The starting design is an 80-residue helical minibinder, modelled with its third and fourth helices against a CPCC family cysteine-rich protein from Streptomyces sp. NBC_00659. All structures here, and the effect of every change, are computed rather than measured.

Target sequence: MVFADVIGRAENGPYCCPCCGFVTLAERAMYEICPVCFWEDDGQDDHDADECRGGPNGRLSLTEARRNFEATGSCSGRFSPQVRAPRPEEHPDIAPHYGTGVLYRGTPSSDQN

Starting binder sequence: SLPEKFFIKAILDAYKYLSKKPEFKEFVKEDKVDVKDPKSLFGGILMFFKEILLPNATEEDEAHRILLLESYKAYKKSQQ

Co-folded model of the target and the binder:
Amino acid sequence: MVFADVIGRAENGPYCCPCCGFVTLAERAMYEICPVCFWEDDGQDDHDADECRGGPNGRLSLTEARRNFEATGSCSGRFSPQVRAPRPEEHPDIAPHYGTGVLYRGTPSSDQN
Amino acid sequence: SLPEKFFIKAILDAYKYLSKKPEFKEFVKEDKVDVKDPKSLFGGILMFFKEILLPNATEEDEAHRILLLESYKAYKKSQQ
């Protein structure tokens, strides 16, 4: 069983977008729009990725958004004119980040700077 | 609580502002937004901003969106 837990200093990110994986979110679950893929972060992640939450992403599940991004570069084709390529400082291999902030149950939480 | 009341007021203020736009009235109908349920209304308003307004949003449109999201952030932080 997987439980989501946002660790560290949530308001002090940055975090990876759960759709595209780039470091574009200052805080999780605060309805920020990722500028790379245009996913609006309602807090969805791996544990509920197949659900359609019906909020700002409508009928788009995170699983479908990830597939769309891999195929086309946006979470949904209608946003293709509005997305942009990730900046170098948004690459998770370069920039410091807290991942998506999710820990699996059984893994101790810890503060990270 | 006061942060929750402020957040609900911000939802209703955004609803009142957007209801002046014919495209919002159609969006609410077509996407079956339940305007009497604050959760449905909040999600619907955010979806309308992202899908319809943000490509050509005015400064006033953006101000309403920002105020709504800041009220949500304050509400969520009050629950920690």

On binder helix 3, Phe42 and Leu46 rest against target Tyr31, Leu46 and Met47 meet target Pro56, and Met47 also covers target Gly58. Binder Lys50 lies among the target's Ile33, Phe38, Glu40 and Phe79, hydrogen bonding to its Asn57 and Phe38 backbone. Binder Glu51 touches target Phe79 and forms a salt bridge with target Arg78. On helix 4, Tyr72 contacts target Met30 and Tyr31, while Lys73 touches target Met30 and pairs with target Glu27. All changes are made in the binder.

Weaker or stronger: the binder with Leu69Asp?

Much weaker, by prediction, so the starting design remains the current lead. Leu69, on binder helix 4, only grazes target Tyr31, yet with aspartate the binder cannot be placed reliably. A charge may be costly beside this aromatic ring, and aspartate also supports helices poorly.

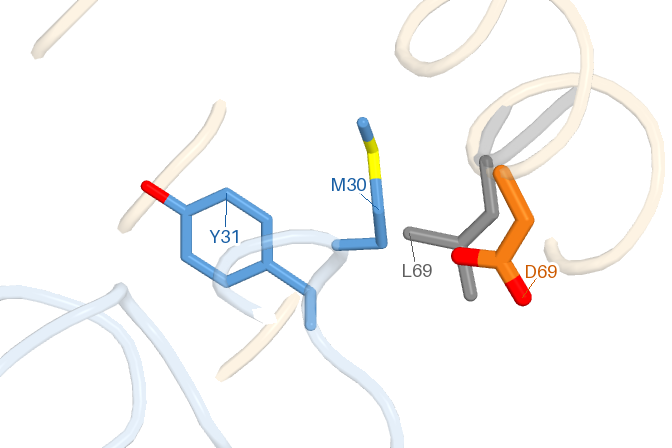
Leu69Asp laid onto the earlier pose, with the old side chain gray, the new one orange, and target Met30 and Tyr31 blue. Each close-up shows one of several predicted models, with close polar atoms joined by dashes; the text counts only contacts that most of the models share.

What would you expect Glu51Trp and Pro55Thr to do to binding, if anything?

Probably weaken it, and neither is kept. Tryptophan still lies against target Arg78 but gives up glutamate's salt bridge and its contact with target Phe79. In the binder's loop, threonine loses proline's light touch on target Gln82, although binder Leu54 now meets target Phe79 and Gln82. The lost charge pair is a plausible cause, but the two changes cannot be separated.

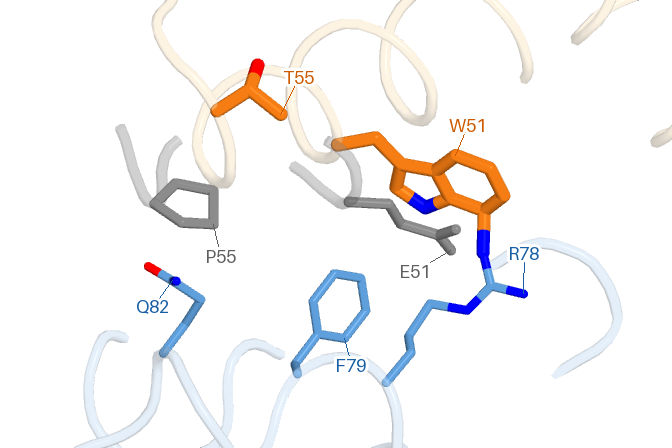
Glu51Trp and Pro55Thr, with target Arg78, Phe79 and Gln82.

If I introduce Asp31Asn and Met47Trp, does binding go down?

No, predicted binding goes up, and this candidate becomes the current lead. Tryptophan keeps methionine's contacts with target Pro56 and Gly58 and extends to target Arg59. On binder helix 2, Asn31 brushes that same arginine, where aspartate has no lasting contact. A broad ring may cover this target loop better, though either change could contribute. Binder Lys50 meanwhile loses touch with target Ile33.

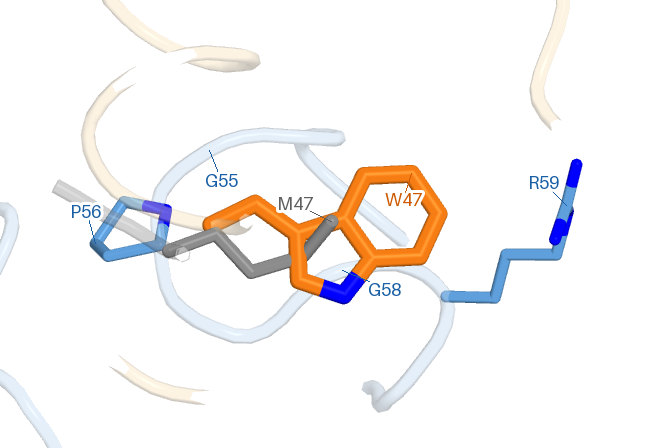
Met47Trp, with target Gly55, Pro56, Gly58 and Arg59.

Is Lys50His an upgrade?

Yes, a predicted upgrade, and it is carried forward. Histidine retains lysine's contacts with target Phe38, Glu40 and Phe79, including the hydrogen bond to the Phe38 backbone. It trades the bond to target Asn57 for one to the backbone of target Pro56, and adds packing against that proline and target Ile33. A compact ring with two nitrogens seems to suit a pocket mixing nonpolar side chains with backbone groups. Elsewhere, binder Pro55 settles against target Gln82, and binder Arg65 bonds to the backbone of target Tyr31.

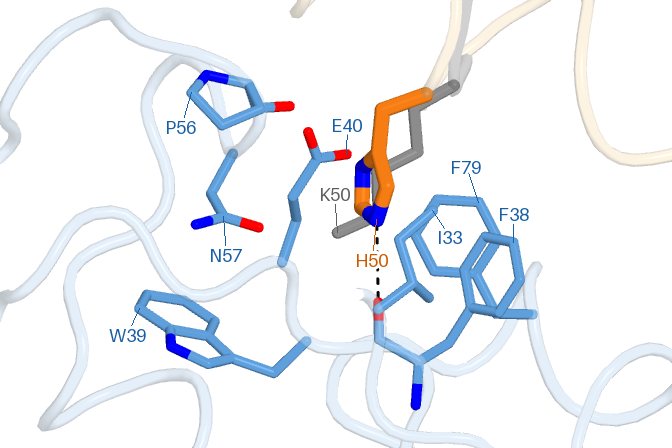
Lys50His, with target Ile33, Phe38, Trp39, Glu40, Pro56, Asn57 and Phe79.

Would you expect Leu46Val, Trp47Leu and Lys73Tyr to destabilise the complex?

Yes, it is likely to be greatly destabilised, so the current lead stands. In that lead, binder Leu46 contacts target Tyr31 and Pro56, Trp47 covers target Pro56, Gly58 and Arg59, and Lys73 touches target Met30. The candidate has no trustworthy placement from which to read new contacts. Shrinking two neighbouring side chains may strip away packing, but the tyrosine could also matter.

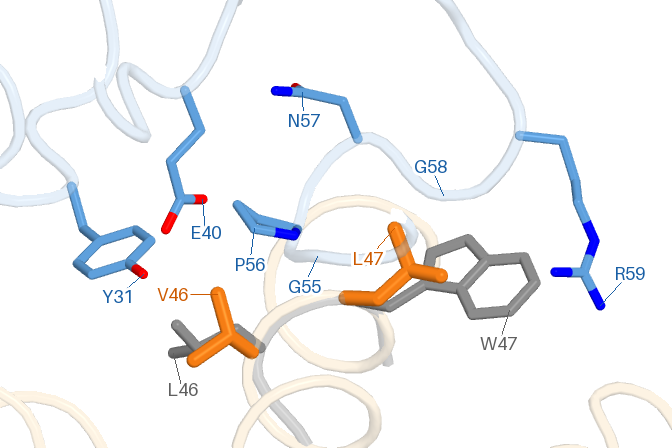
Trp47Leu and Leu46Val laid onto the earlier pose, with target Tyr31, Glu40, Gly55, Pro56, Asn57, Gly58 and Arg59.

Weaker or stronger: the binder with Ala14Ile, Glu26Lys and Lys77Arg?

Stronger, as computed, and all three enter the current lead. Binder positions 14 and 26, on helices 1 and 2, make no consistent target contact before or after. On helix 4, Arg77 forms a salt bridge with target Glu27 that Lys77 does not, while binder His50 slips off target Ile33. Arginine's longer reach is the most visible explanation, although indirect help from the other changes remains possible.

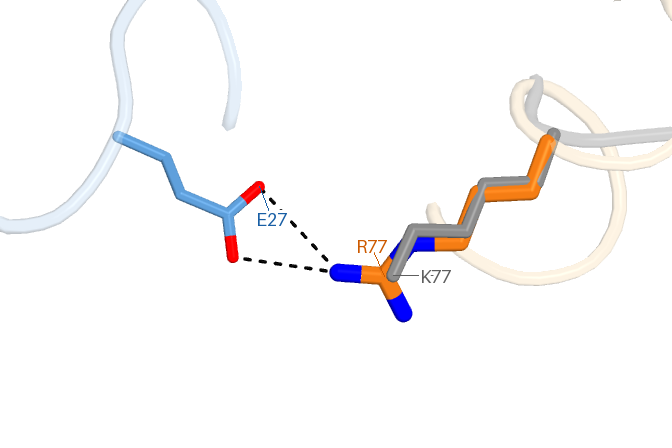
Lys77Arg and target Glu27, with the old binder laid onto the new pose.

What should Phe42Tyr, Leu54Met and Leu69Ala do to the strength of binding?

Probably weaken it a great deal, and the candidate is dropped. Tyrosine meets target Tyr31 as phenylalanine does, but alanine loses the packing that Leu69 has against that ring in the current lead. Methionine rests on target Ile33, replacing leucine's glancing contacts with target Ile33, Phe38 and Gln82. Binder Arg65 also loses its bond to target Tyr31, its contact with target Ile33 and its salt bridge with target Glu40. This suggests a loosened helix 4, without singling out one change.

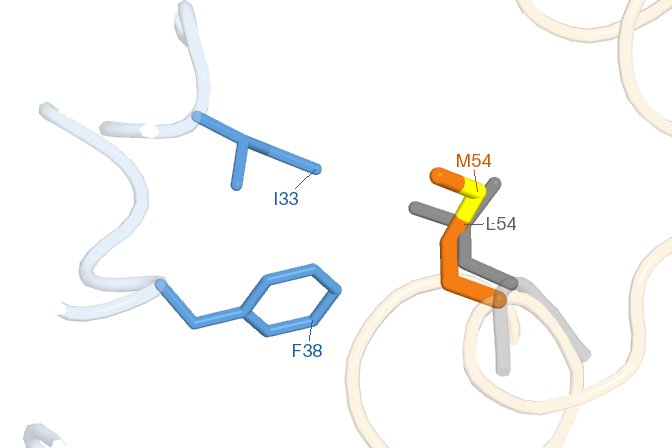
Leu54Met, with target Ile33 and Phe38.

So if I introduce Ile52Met, Leu53Pro and Leu67Ser, does binding go down?

Yes, predicted binding drops, and the current lead is unchanged. None of the original residues holds a target contact, and of the replacements only proline skims target Gln82. Still, the binder shifts: its His50 stops packing against target Pro56, its Pro55 leaves target Gln82, and its Arg65 loses the bond to target Tyr31, although its Asn31 gains a backbone hydrogen bond with target Arg59. The changes may disturb the helices that position these residues.

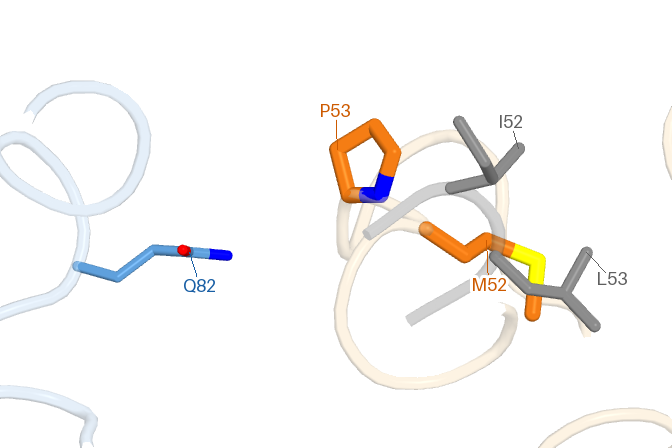
Leu53Pro and Ile52Met near target Gln82, with the old binder laid onto the new pose.

Is Lys36Asn with Leu53Pro an upgrade?

No, it is predicted to be a severe downgrade and is set aside. Neither binder Lys36, in a loop, nor Leu53, at the end of helix 3, steadily touches the target, and the candidate finds no dependable position, so contacts do not explain the result. Proline lacks the backbone hydrogen that helices use for bonding, which makes local distortion one possibility.

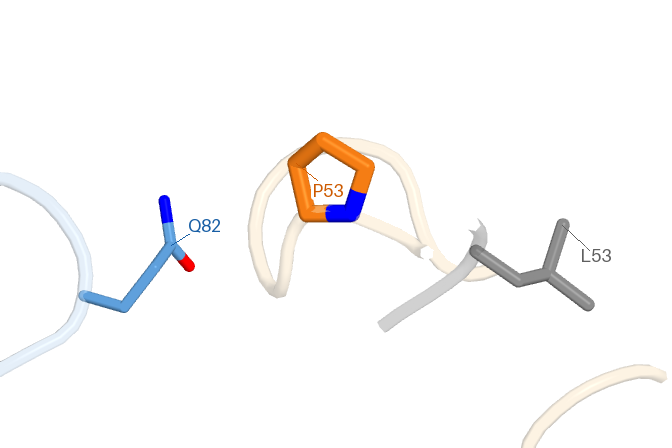
Leu53Pro laid onto the earlier pose, with target Gln82.

Would you expect Leu53Pro, Asn56Glu and Ile66Thr to destabilise the complex?

Yes, it is likely destabilised, and none is kept. These positions lack stable target contacts in either form, so the effect appears indirect. Binder His50 exchanges its hydrogen bond to target Pro56 for one to target Glu40 and regains target Ile33. Binder Asn31 switches to a backbone bond with target Arg59, and binder Pro55 comes away from target Gln82.

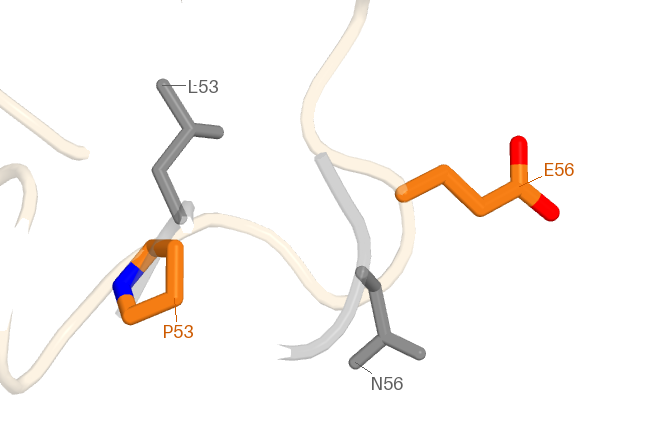
Leu53Pro and Asn56Glu, with no target residue close enough to draw.

Weaker or stronger: the binder with Lys36Asn and Leu54Pro?

Weaker, by prediction, so the current lead stays. Binder position 36 remains out of steady contact. Leucine 54 lightly touches target Ile33, Phe38 and Gln82, whereas proline grazes only the last. The binder moves, its His50 gaining target Ile33 while its Pro55 loses target Gln82 and its Arg65 loses target Ile33 and the bond to target Tyr31. A stiffened loop after helix 3 could be responsible.

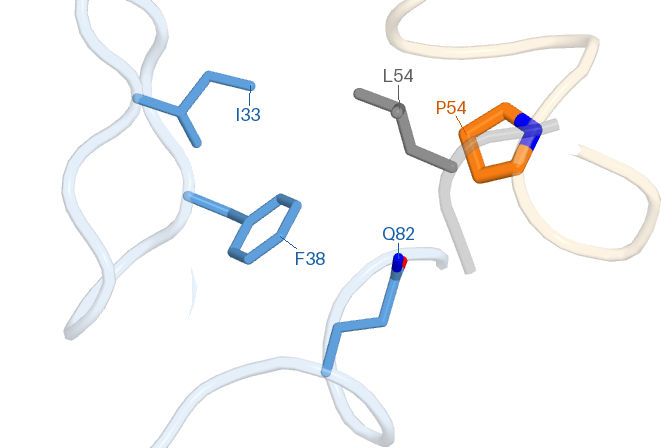
Leu54Pro, with target Ile33, Phe38 and Gln82.

What would you expect Trp47Met and Arg65Tyr to do to binding?

Probably weaken it sharply, and both are discarded. In the current lead, binder Trp47 spans target Pro56, Gly58 and Arg59, while binder Arg65 engages the target's Tyr31 backbone, Ile33 and Glu40. The candidate's placement is too uncertain to show what survives. Methionine offers less surface and tyrosine cannot form the salt bridge, so two attachment points may suffer together.

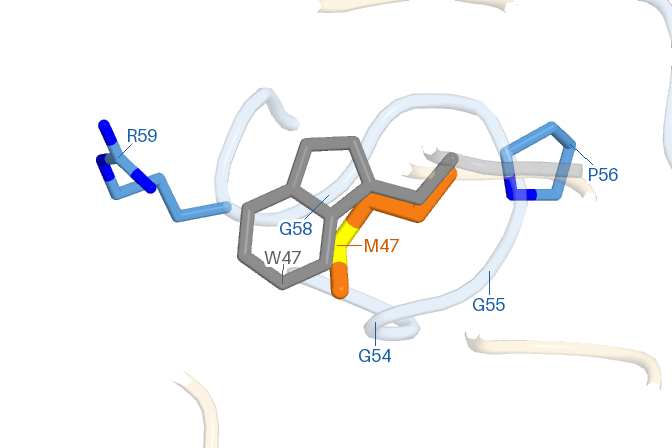
Trp47Met, with target Gly54, Gly55, Pro56, Gly58 and Arg59.

If I introduce Leu53Pro alone, does binding go down?

Yes, computed binding falls steeply, and leucine stays. Proline brushes target Gln82, where leucine has no regular contact, but the binder shifts. Its Asn31 loses the hydrogen bond to target Arg59, its Pro55 leaves target Gln82, and its Arg65 leaves target Ile33. Proline is thus enough to do harm, probably by distorting the end of helix 3. The contacts do not show why two earlier candidates containing it suffer less.

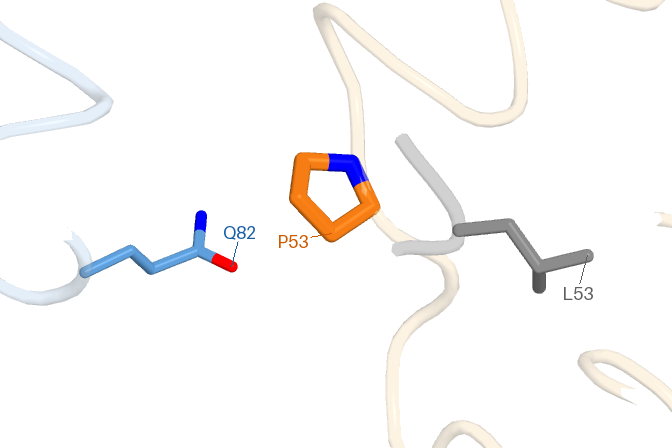
Leu53Pro, with target Gln82.

Is the combination of Ser1Asn, Pro3Ala and Leu53Pro an upgrade?

No, a large predicted downgrade, which leaves the current lead in place. None of these positions holds the target before or after. Binder His50 gains target Ile33, but binder Pro55 loses target Gln82, and binder Arg65 loses target Ile33 and its bond to target Tyr31. The two changes near the chain's start apparently do not offset the proline.

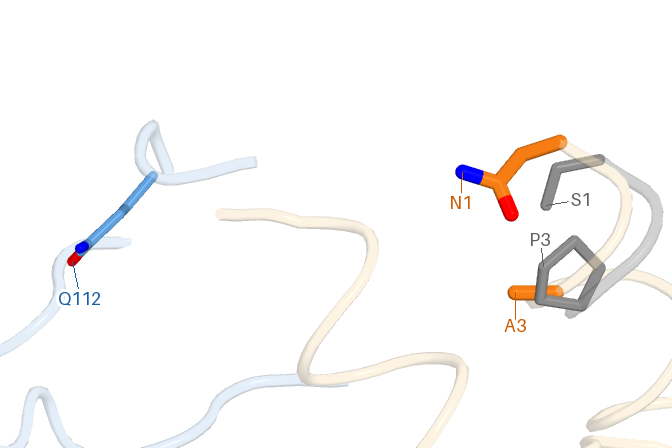
Ser1Asn and Pro3Ala, with target Gln112.

Would you expect Asn31Gln and Glu51Arg to destabilise the complex?

Yes, it is likely to be strongly destabilised, and neither is adopted. Glutamine preserves asparagine's hydrogen bond to target Arg59. The new arginine makes a backbone hydrogen bond with target Arg78, but replaces a salt bridge with two positive charges close together. As the binder shifts, its Trp47 loses target Pro56 and its Arg65 loses target Ile33 and the bond to target Tyr31. Repulsion is the likelier cause, though it is not tested alone.

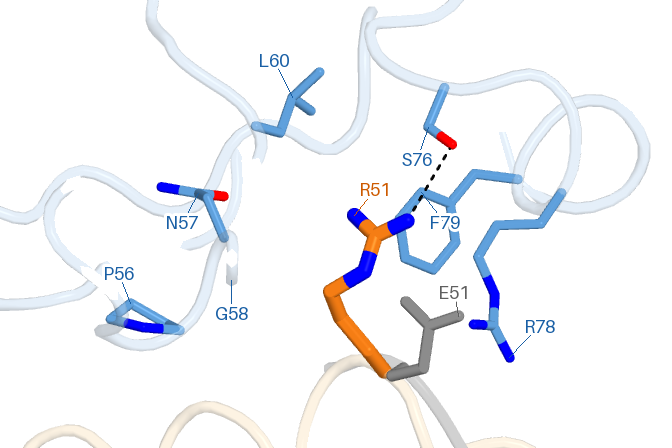
Glu51Arg, with target Pro56, Asn57, Gly58, Leu60, Ser76, Arg78 and Phe79.

Weaker or stronger: the binder with Trp47Met alone?

Weaker, as modelled, so tryptophan is retained. Methionine still meets target Pro56 and Gly58 but no longer packs against target Arg59. Binder Asn31 loses its bond to that arginine too, while binder His50 regains target Ile33. This isolates a benefit of tryptophan, whose ring may both cover the arginine and hold it within the asparagine's reach.

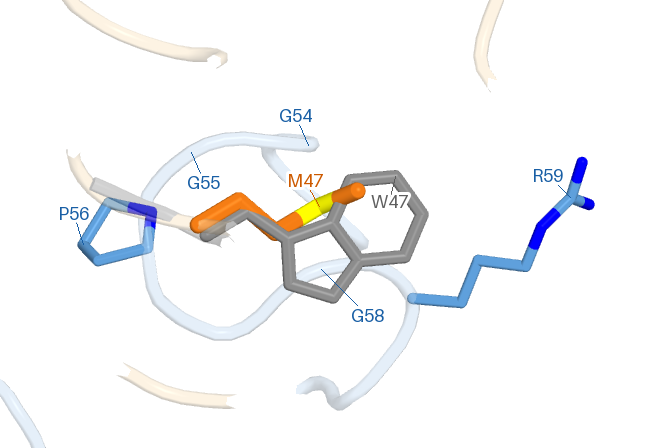
Trp47Met beside target Gly54, Gly55, Pro56, Gly58 and Arg59.

Which design comes out best overall?

It is the one carrying Ala14Ile, Glu26Lys, Asp31Asn, Met47Trp, Lys50His and Lys77Arg, which is predicted to be far better than the start and has a confidently modelled interface.

Final binder sequence: SLPEKFFIKAILDIYKYLSKKPEFKKFVKENKVDVKDPKSLFGGILWFFHEILLPNATEEDEAHRILLLESYKAYKRSQQ

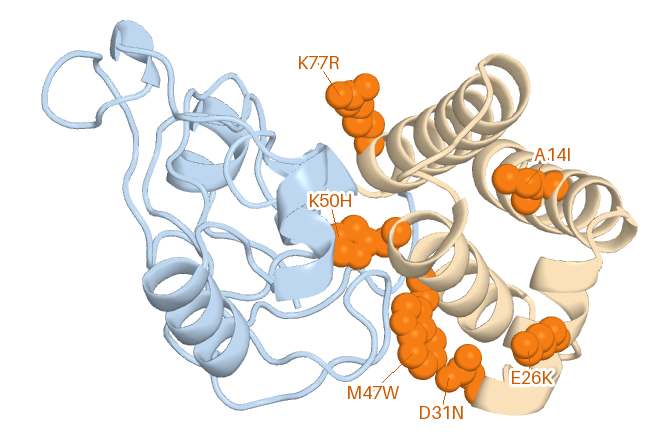
The whole final complex, with the target pale blue, the binder pale orange, and side chains that differ from the start as orange spheres.

What does this target want from a binder?

On helix 3, the predictions favor tryptophan at 47 over target Pro56, Gly58 and Arg59, and histidine at 50 bonding to the backbone of target Phe38 and Pro56. Single changes support both. Combined changes suggest keeping an acid at 51 opposite target Arg78, and arginines at 65 and 77 for target Glu40 and Glu27. The best design also surrounds target Tyr31 with the nonpolar surfaces of binder Phe42, Leu46, Leu69 and Tyr72, while its Asn31, Pro55 and Lys73 meet target Arg59, Gln82 and Met30 respectively.

The predictions disfavor aspartate at binder position 69 and proline at 53, even though Leu53 holds no target contact. Less directly, they argue against a positive charge at 51, proline at 54, and smaller side chains at 46 and 69.